The target is a phage protein, or possibly one domain of it: MKSIEEYYAIARVLFLEAHPEIKTGIAQLTDADAAKLGMTLSQLQDMQTDRAYAAFTREKKLDGMLFAIQLAEPDKAVAAEAIEAYLRQHATALGMTWEEFCIKNEL

The starting antibody Fv, with each chain numbered sequentially: VH: EVQLVESGGGLVQPGGSLRLSCSASGFTFSTNSMHWVRQVPGKGLVWISFTTSSGSIIAYADSVRGRFIISRDNAKNTLYLEMNNLRGEDTAVYYCARTESGRDDWGQGTLVTVSS VL: DIQLTQSPDSLAVSLGERATINCKSSQSVLNEKYKLNLLNWYQQRPGQPPRLLIHWASYRASGVPDRFSGSGFGTDFTLTITSLQAEDVAIYYCQQYKRFPRTFGQGTKLEIK

Structure prediction before any mutation:
Amino acid sequence: MKSIEEYYAIARVLFLEAHPEIKTGIAQLTDADAAKLGMTLSQLQDMQTDRAYAAFTREKKLDGMLFAIQLAEPDKAVAAEAIEAYLRQHATALGMTWEEFCIKNEL
Amino acid sequence: EVQLVESGGGLVQPGGSLRLSCSASGFTFSTNSMHWVRQVPGKGLVWISFTTSSGSIIAYADSVRGRFIISRDNAKNTLYLEMNNLRGEDTAVYYCARTESGRDDWGQGTLVTVSS
Amino acid sequence: DIQLTQSPDSLAVSLGERATINCKSSQSVLNEKYKLNLLNWYQQRPGQPPRLLIHWASYRASGVPDRFSGSGFGTDFTLTITSLQAEDVAIYYCQQYKRFPRTFGQGTKLEIK
């Protein structure tokens, strides 16, 4: 099972592969574009990738990290463990037991 | 290893009462919601009742509401089903089960026969 | 109440072949917040208690062989068993927990042809 950061890194790549129009738009960014914003080209490309991913998941009403696990983990049993671990971290952050969290979120 | 063991089944006349027990081991019983599910021999599964770990939320199937009482004793790791005013249609194997994401554990079941 | 209707009621499949079981829900079982389908698949072998195979419609439970898979979304779900084995002779149930009362499909009996 990977960390949520590792899953997101993989999911970003797979997201761009699935959206060639977005991938192409990011690939057309230049050093001059980045310099106007005080960044490197790599920094600008990463920022625009993160923005595109966030916009996509917001439009589809998806939890961005949960979707990242679903996209990045091909083994459904491992994906289930990772999704549960992610959701349990949310329950802990809210000061809830797992049971209370599941009831409140209709899980 | 998770184990759920039902007991208390048997033969009873219509209108009678039974109390089923489910002893739990191999997991933290006091933090898990629990269910009763029954199965008429040769028929499908029917959900009966649910209780949260604290007993704060309890639900029943309409067919048993007002006759069956689910309860638990977390100190004894035991789930209970008090069955009153039993009817012929209550004849079934009764399973206890725990709900947890990705894992439902079931006992072997205990047979209740309601016969005149 | 949410009704679950399975098809077929029974099916016979040769060893090593593929079995497909469908489950239709009268209402969506989707958790809208997390986009998880609150639908389980259970196996019940003769004389045994039920065993969880699939949860959230498509996620294998711990210890379940990878020849079992689930798919579907909202109201339409499928359990697929590839490379059928003799021990797969059982009754299969779908079950929803989106709403109380929790409900099961009527069951699908799987036999070896």

Every structure here, and every gain, loss or tie in binding, is a computational estimate rather than a measurement.

## Trial 1

Heavy Ser101Asn is paired with light Tyr59Ser. The serine grazes target Glu84 and Trp98, while the tyrosine hydrogen-bonds to target Gln70 and lies against Lys76, Ala79, Ala80 and Ile83. Is this variant predicted to bind more weakly than its parent, the starting design, or more strongly?

Much more weakly, and the model cannot place it with confidence. Losing the broad aromatic ring is a plausible cause, but the two mutations are not tested separately.

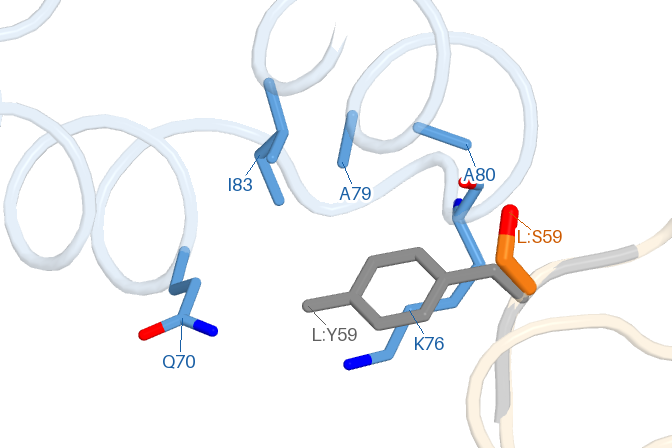
Light Tyr59Ser, overlaid on the parent's pose near target Gln70, Lys76, Ala79, Ala80 and Ile83, with the old side chain gray, the new one orange and target residues blue. Each close-up shows one of several predicted models, with close polar atoms joined by dashes; the text counts only contacts that most of the models share.

## Trial 2

Light Arg102 makes no lasting contact with the target. Does light Arg102Trp improve the predicted affinity?

No, it holds about steady, and the parent stays. Tryptophan finds no partner either, which probably explains the tolerance, although light Lys98 loses its salt bridge to target Glu106.

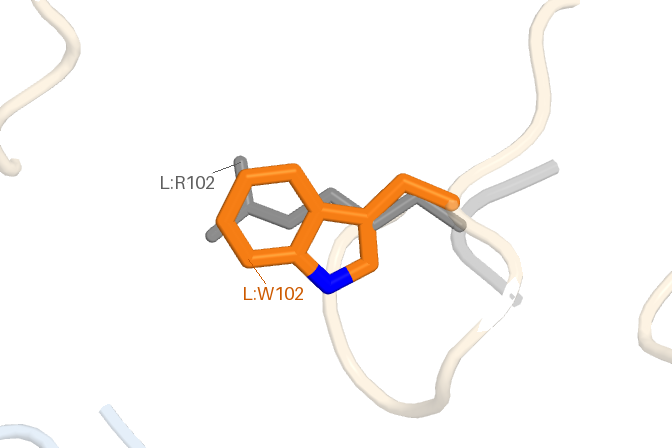
Light Arg102Trp, with no target residue near enough to draw.

## Trial 3

Heavy Ser101 only brushes target Glu84 and Trp98. In the model, does heavy Ser101Val tighten or loosen the complex?

It loosens it, so the mutation is dropped. Valine does rest against Trp98, so the contacts do not explain the loss. A small polar residue may simply fit here better than a branched, oily one.

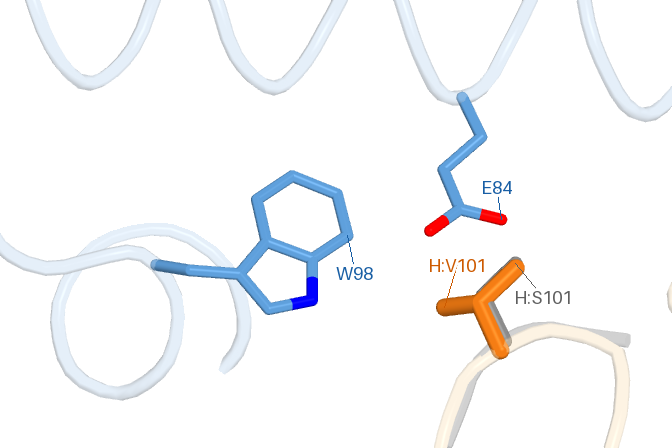
Heavy Ser101Val beside target Glu84 and Trp98.

## Trial 4

Light Leu38 sits against target Leu107. Is the light Leu38Ile variant expected to outperform the parent at binding?

Yes, and it becomes the new parent. Isoleucine keeps the Leu107 contact, while heavy Phe50 now meets target Ile103 and light Arg99 forms a salt bridge with target Glu106. Moving the branch point while staying hydrophobic may let the neighboring loops settle closer.

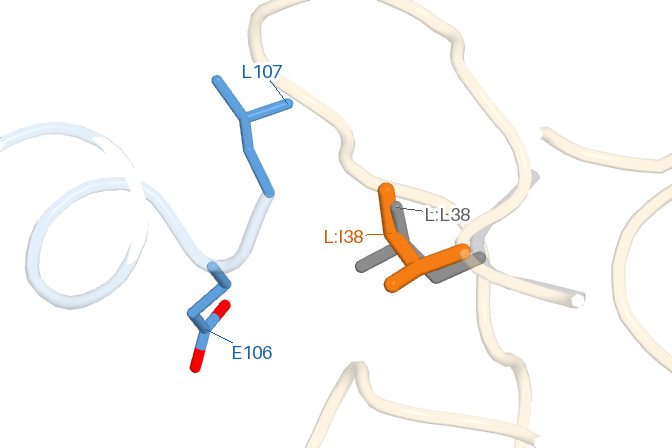
Light Leu38Ile beside target Glu106 and Leu107.

## Trial 5

Heavy Ser53 hydrogen-bonds to target Glu99 through both backbone and side chain. Is predicted binding better with heavy Ser53Asn?

No, it is worse, and the parent stands. Asparagine makes no lasting target contact. Light Tyr34 also loses a hydrogen bond to target His90, and light Trp56 its contact with target Glu84. The longer amide probably cannot reproduce serine's close grip on the carboxylate.

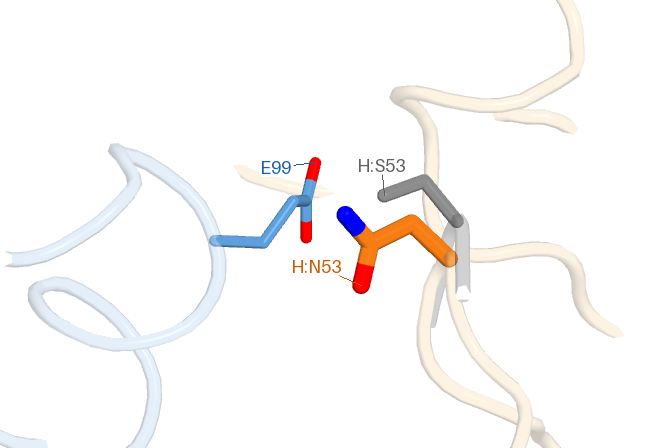
Heavy Ser53Asn beside target Glu99.

## Trial 6

Light Leu36 lightly touches target Leu66, Gln70, Ile83, Leu87 and Leu107. Should light Leu36Ala be expected to bind worse than the parent?

Yes, far worse, with no reliable placement on the target, so leucine stays. Its contacts are faint, but it may fill space over this largely hydrophobic patch or support its own loop in a way alanine cannot.

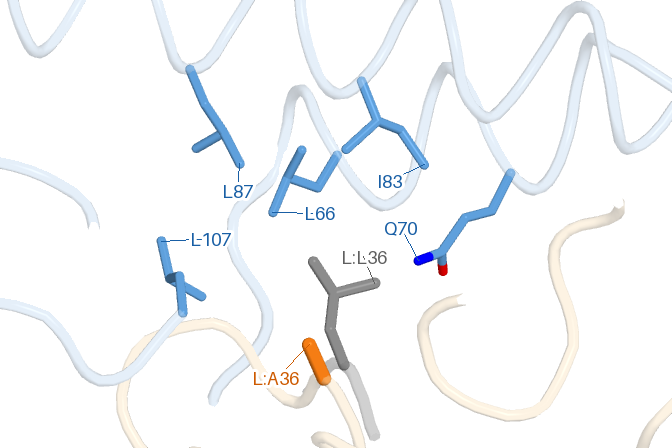
Light Leu36Ala with target Leu66, Gln70, Ile83, Leu87 and Leu107.

## Trial 7

Light Lys35 skims target Lys60, Lys61, Leu62 and Gln70. Would light Lys35Asp bind more weakly or more strongly in the model?

More weakly, and it is set aside. Aspartate lies against Leu62 but forms no salt bridge with either target lysine, and the Tyr34 bond to target His90 and Trp56 contact with target Glu84 disappear from the light chain. The short acid may unsettle its loop without reaching the opposite charges.

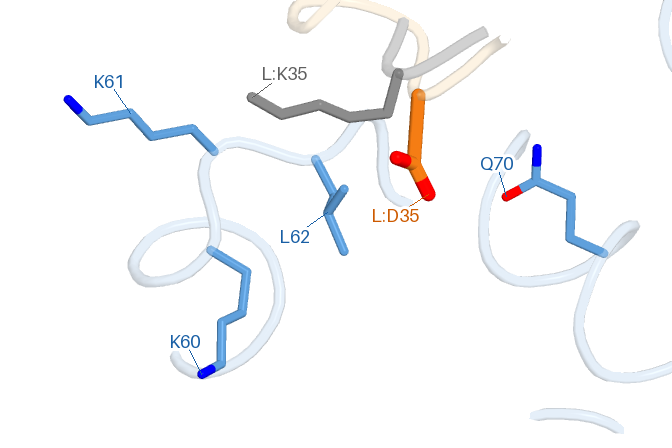
Light Lys35Asp near target Lys60, Lys61, Leu62 and Gln70.

## Trial 8

Heavy Ser33Asn comes with heavy Ser53Gly. In this parent, Ser33 only grazes target Glu99, while Ser53 hydrogen-bonds to it. Does the pair improve the computed affinity?

No, it drops sharply, and both serines stay. Asn33 still only grazes Glu99, and Gly53 loses hold of it. The missing hydrogen bonds are a likely cause, though neither mutation can take the blame alone.

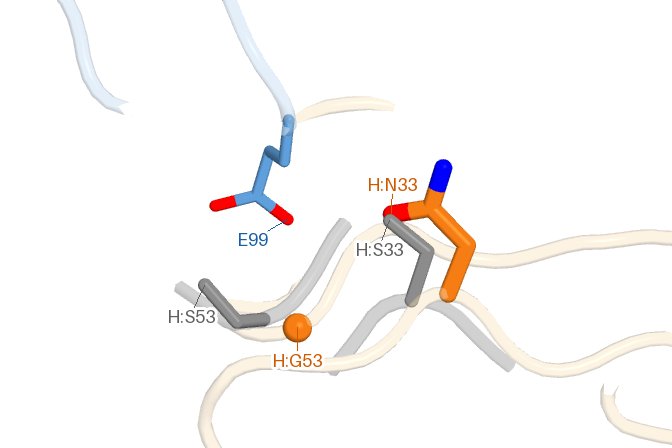
Heavy Ser33Asn and Ser53Gly around target Glu99.

## Trial 9

Heavy Ser53Thr keeps a hydroxyl at the position that hydrogen-bonds to target Glu99. Does it tighten or loosen the modelled complex?

It loosens it, and the parent is unchanged. Threonine touches Glu99 without making the hydrogen bonds, perhaps because its methyl group turns the hydroxyl away. Together with the asparagine and glycine variants, this suggests that the site needs both serine's hydroxyl and its small size.

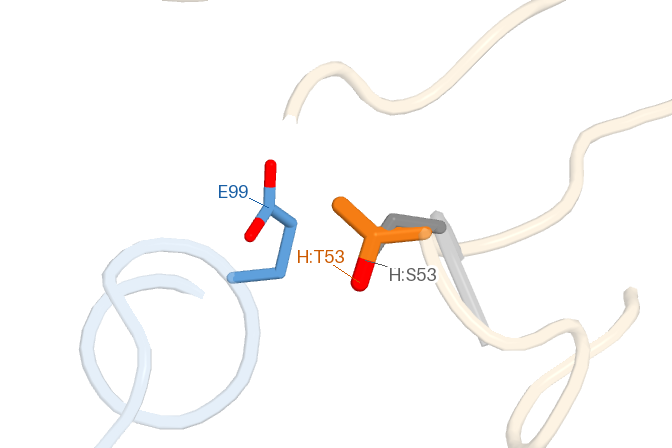
Heavy Ser53Thr beside target Glu99.

## Trial 10

Light Arg60 forms a salt bridge with target Asp75 in the starting design, but in the current parent only brushes Asp75, Lys76 and Ala77. Is light Arg60Gly predicted to outperform this parent?

Yes, and it is carried forward. Glycine stays in light contact with Lys76 and Ala77. Elsewhere, heavy Glu100 no longer sits near the similarly charged target Glu84, though light Tyr34 loses contact with target Asn105. Removing a long, loosely engaged side chain may let the backbone fit better against the target helix.

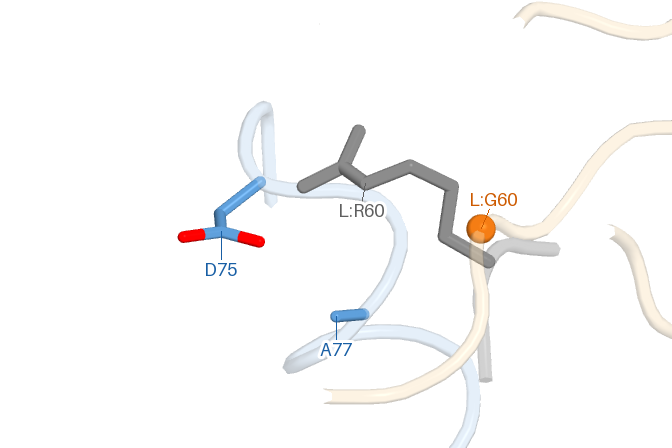
Light Arg60Gly near target Asp75 and Ala77.

## Trial 11

Heavy Ser33 now hydrogen-bonds to target Glu99 through backbone and side chain. Does the model favor binding with heavy Ser33His?

No, it is far worse, and no trustworthy pose emerges, so serine remains. The ring is probably too bulky for the space beside Glu99, a reading that also fits the earlier variant containing Asn33.

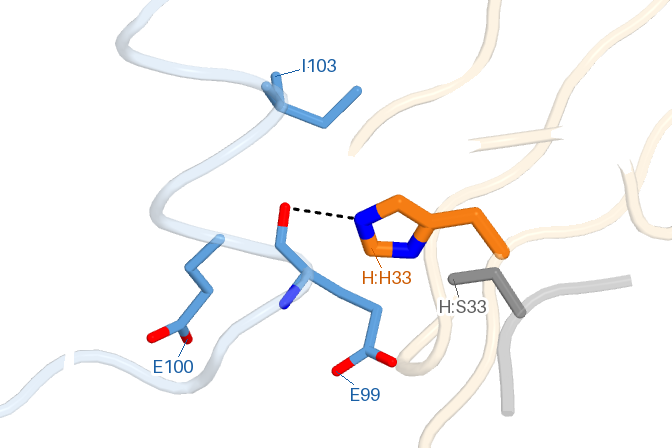
Heavy Ser33His near target Glu99, Glu100 and Ile103.

## Trial 12

Light Tyr34 nestles among target Leu66, Leu87, Phe101 and Leu107 and hydrogen-bonds to His90. Should light Tyr34Ile be expected to bind worse than the parent?

Yes, much worse, and it is discarded. Isoleucine reaches only Leu66 and Leu107. Light Ile38 also loses target Leu107, although light Lys98 gains contact with target Glu106. Hydrophobicity alone seems insufficient, since the pocket appears to need the ring's reach and perhaps its hydroxyl.

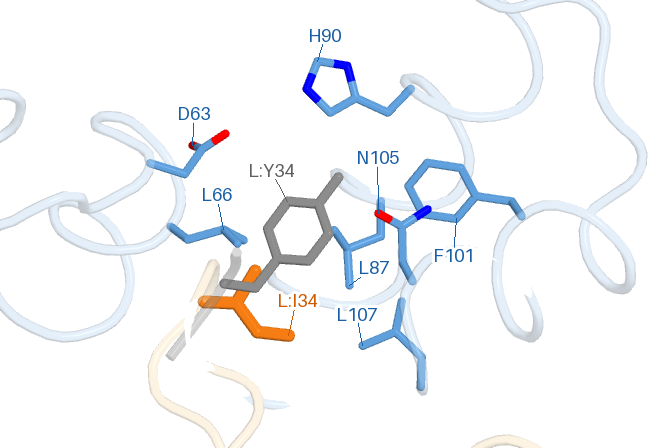
Light Tyr34Ile among target Leu66, Leu87, His90, Phe101 and Leu107.

## Trial 13

Heavy Thr31 makes only glancing contact with target Glu99. Would heavy Thr31Lys be predicted to bind more weakly or more strongly?

Probably neither, as the two come out roughly equal, and the parent is kept. Lysine stays on the fringe of Glu99 without forming a salt bridge, so its charge apparently adds little.

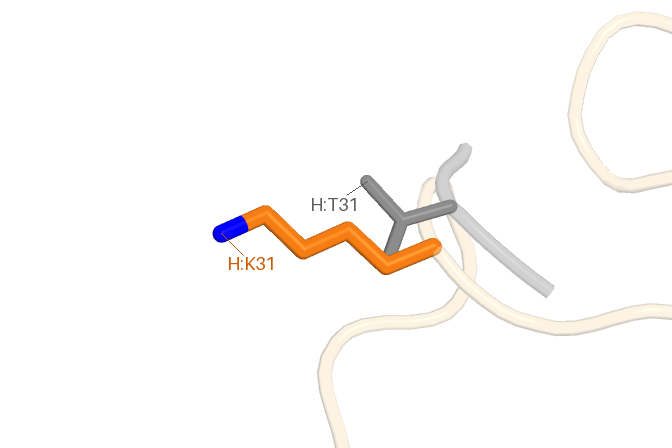
Heavy Thr31Lys, with no target residue within drawing range.

## Trial 14

Light Arg99Ser is combined with light Arg102Trp. Arg99 forms a salt bridge with target Glu106, while Arg102 has no regular partner on the target. Does the predicted affinity improve?

No, it falls steeply, and neither mutation is kept. Neither new residue holds the target. Heavy Glu100 again approaches target Glu84, while heavy Arg103 leaves target Arg88, trading one potential repulsion for another. Because Arg102Trp alone was neutral in an earlier parent, the lost Arg99 salt bridge is the likelier cause.

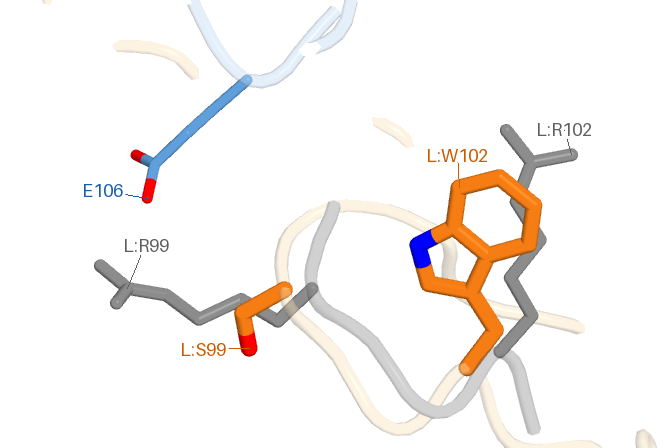
Light Arg99Ser and Arg102Trp, shown with target Glu106.

## Trial 15

Light Asn31Gln is paired with light Ala61Met. Asn31 hydrogen-bonds to the backbone of target Asn105 and Glu106, while Ala61 has no lasting target contact. In the model, does the pair tighten or loosen the complex?

It tightens it, and both mutations are kept. Gln31 retains the bond to Asn105, gives up the one to Glu106 and leans on Leu107. Met61 just reaches target Ala77, and light Lys98 gains contact with target Glu106. The longer side chains may cover more surface, but their separate contributions are unknown.

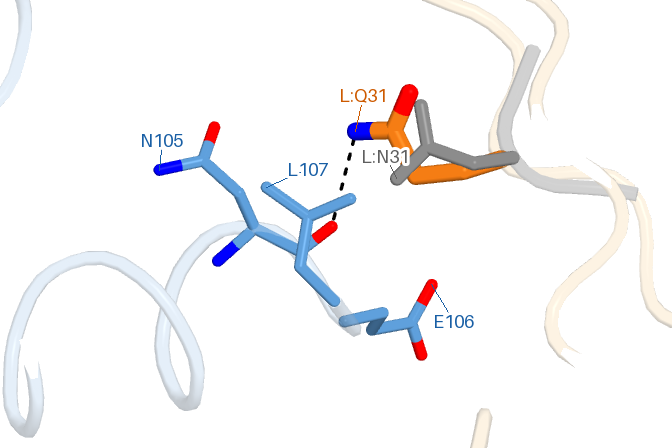
Light Asn31Gln beside target Asn105, Glu106 and Leu107.

## What the predictions favor

The best design carries Asn31Gln, Leu38Ile, Arg60Gly and Ala61Met, all in the light chain. It has a confidently modelled interface and is predicted to bind far better than the starting design.

Its sequence is: VH: EVQLVESGGGLVQPGGSLRLSCSASGFTFSTNSMHWVRQVPGKGLVWISFTTSSGSIIAYADSVRGRFIISRDNAKNTLYLEMNNLRGEDTAVYYCARTESGRDDWGQGTLVTVSS VL: DIQLTQSPDSLAVSLGERATINCKSSQSVLQEKYKLNILNWYQQRPGQPPRLLIHWASYGMSGVPDRFSGSGFGTDFTLTITSLQAEDVAIYYCQQYKRFPRTFGQGTKLEIK

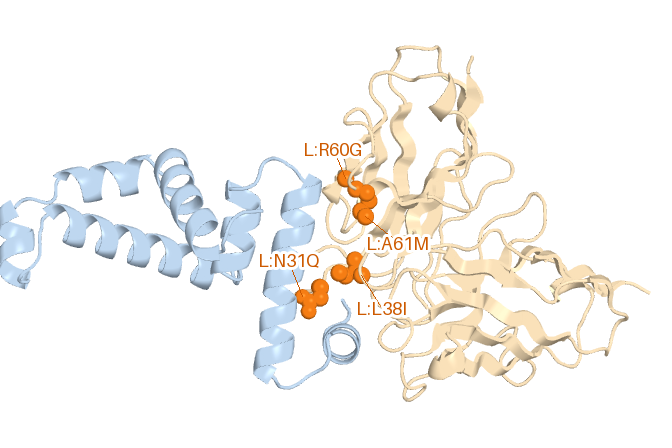
The whole final complex, with the target pale blue, the binder pale orange and the side chains that differ from the start as orange spheres.

The predictions favor aromatic and aliphatic side chains over the target's hydrophobic surface. Light Tyr34 fills the pocket formed by target Leu66, Leu87, His90 and Phe101, with light Leu36 alongside. Light Ile38, Tyr97 and Gln31 surround target Leu107. Light Trp56 and Tyr59 cover target Ala80 and Ile83, and heavy Phe50 and Ile57 meet target Ile103. At light 60 the model prefers glycine, whose backbone ends up hydrogen-bonded to that of target Ala77.

The target's acidic residues call for specific partners. Glu99 is best served by small serines at heavy 33 and 53, and Glu106 by positive charges at light 98 and 99, especially Arg99. Glu84 pairs with heavy Arg103 in the final model.

The predictions argue against shrinking light Tyr34 or Leu36, and less directly against losing light Tyr59 or Arg99. They also disfavor enlarging the heavy serines at 33, 53 and 101, or placing an acid at light 35. Heavy 31 and light 102 tolerate the changes tried but gain nothing from them.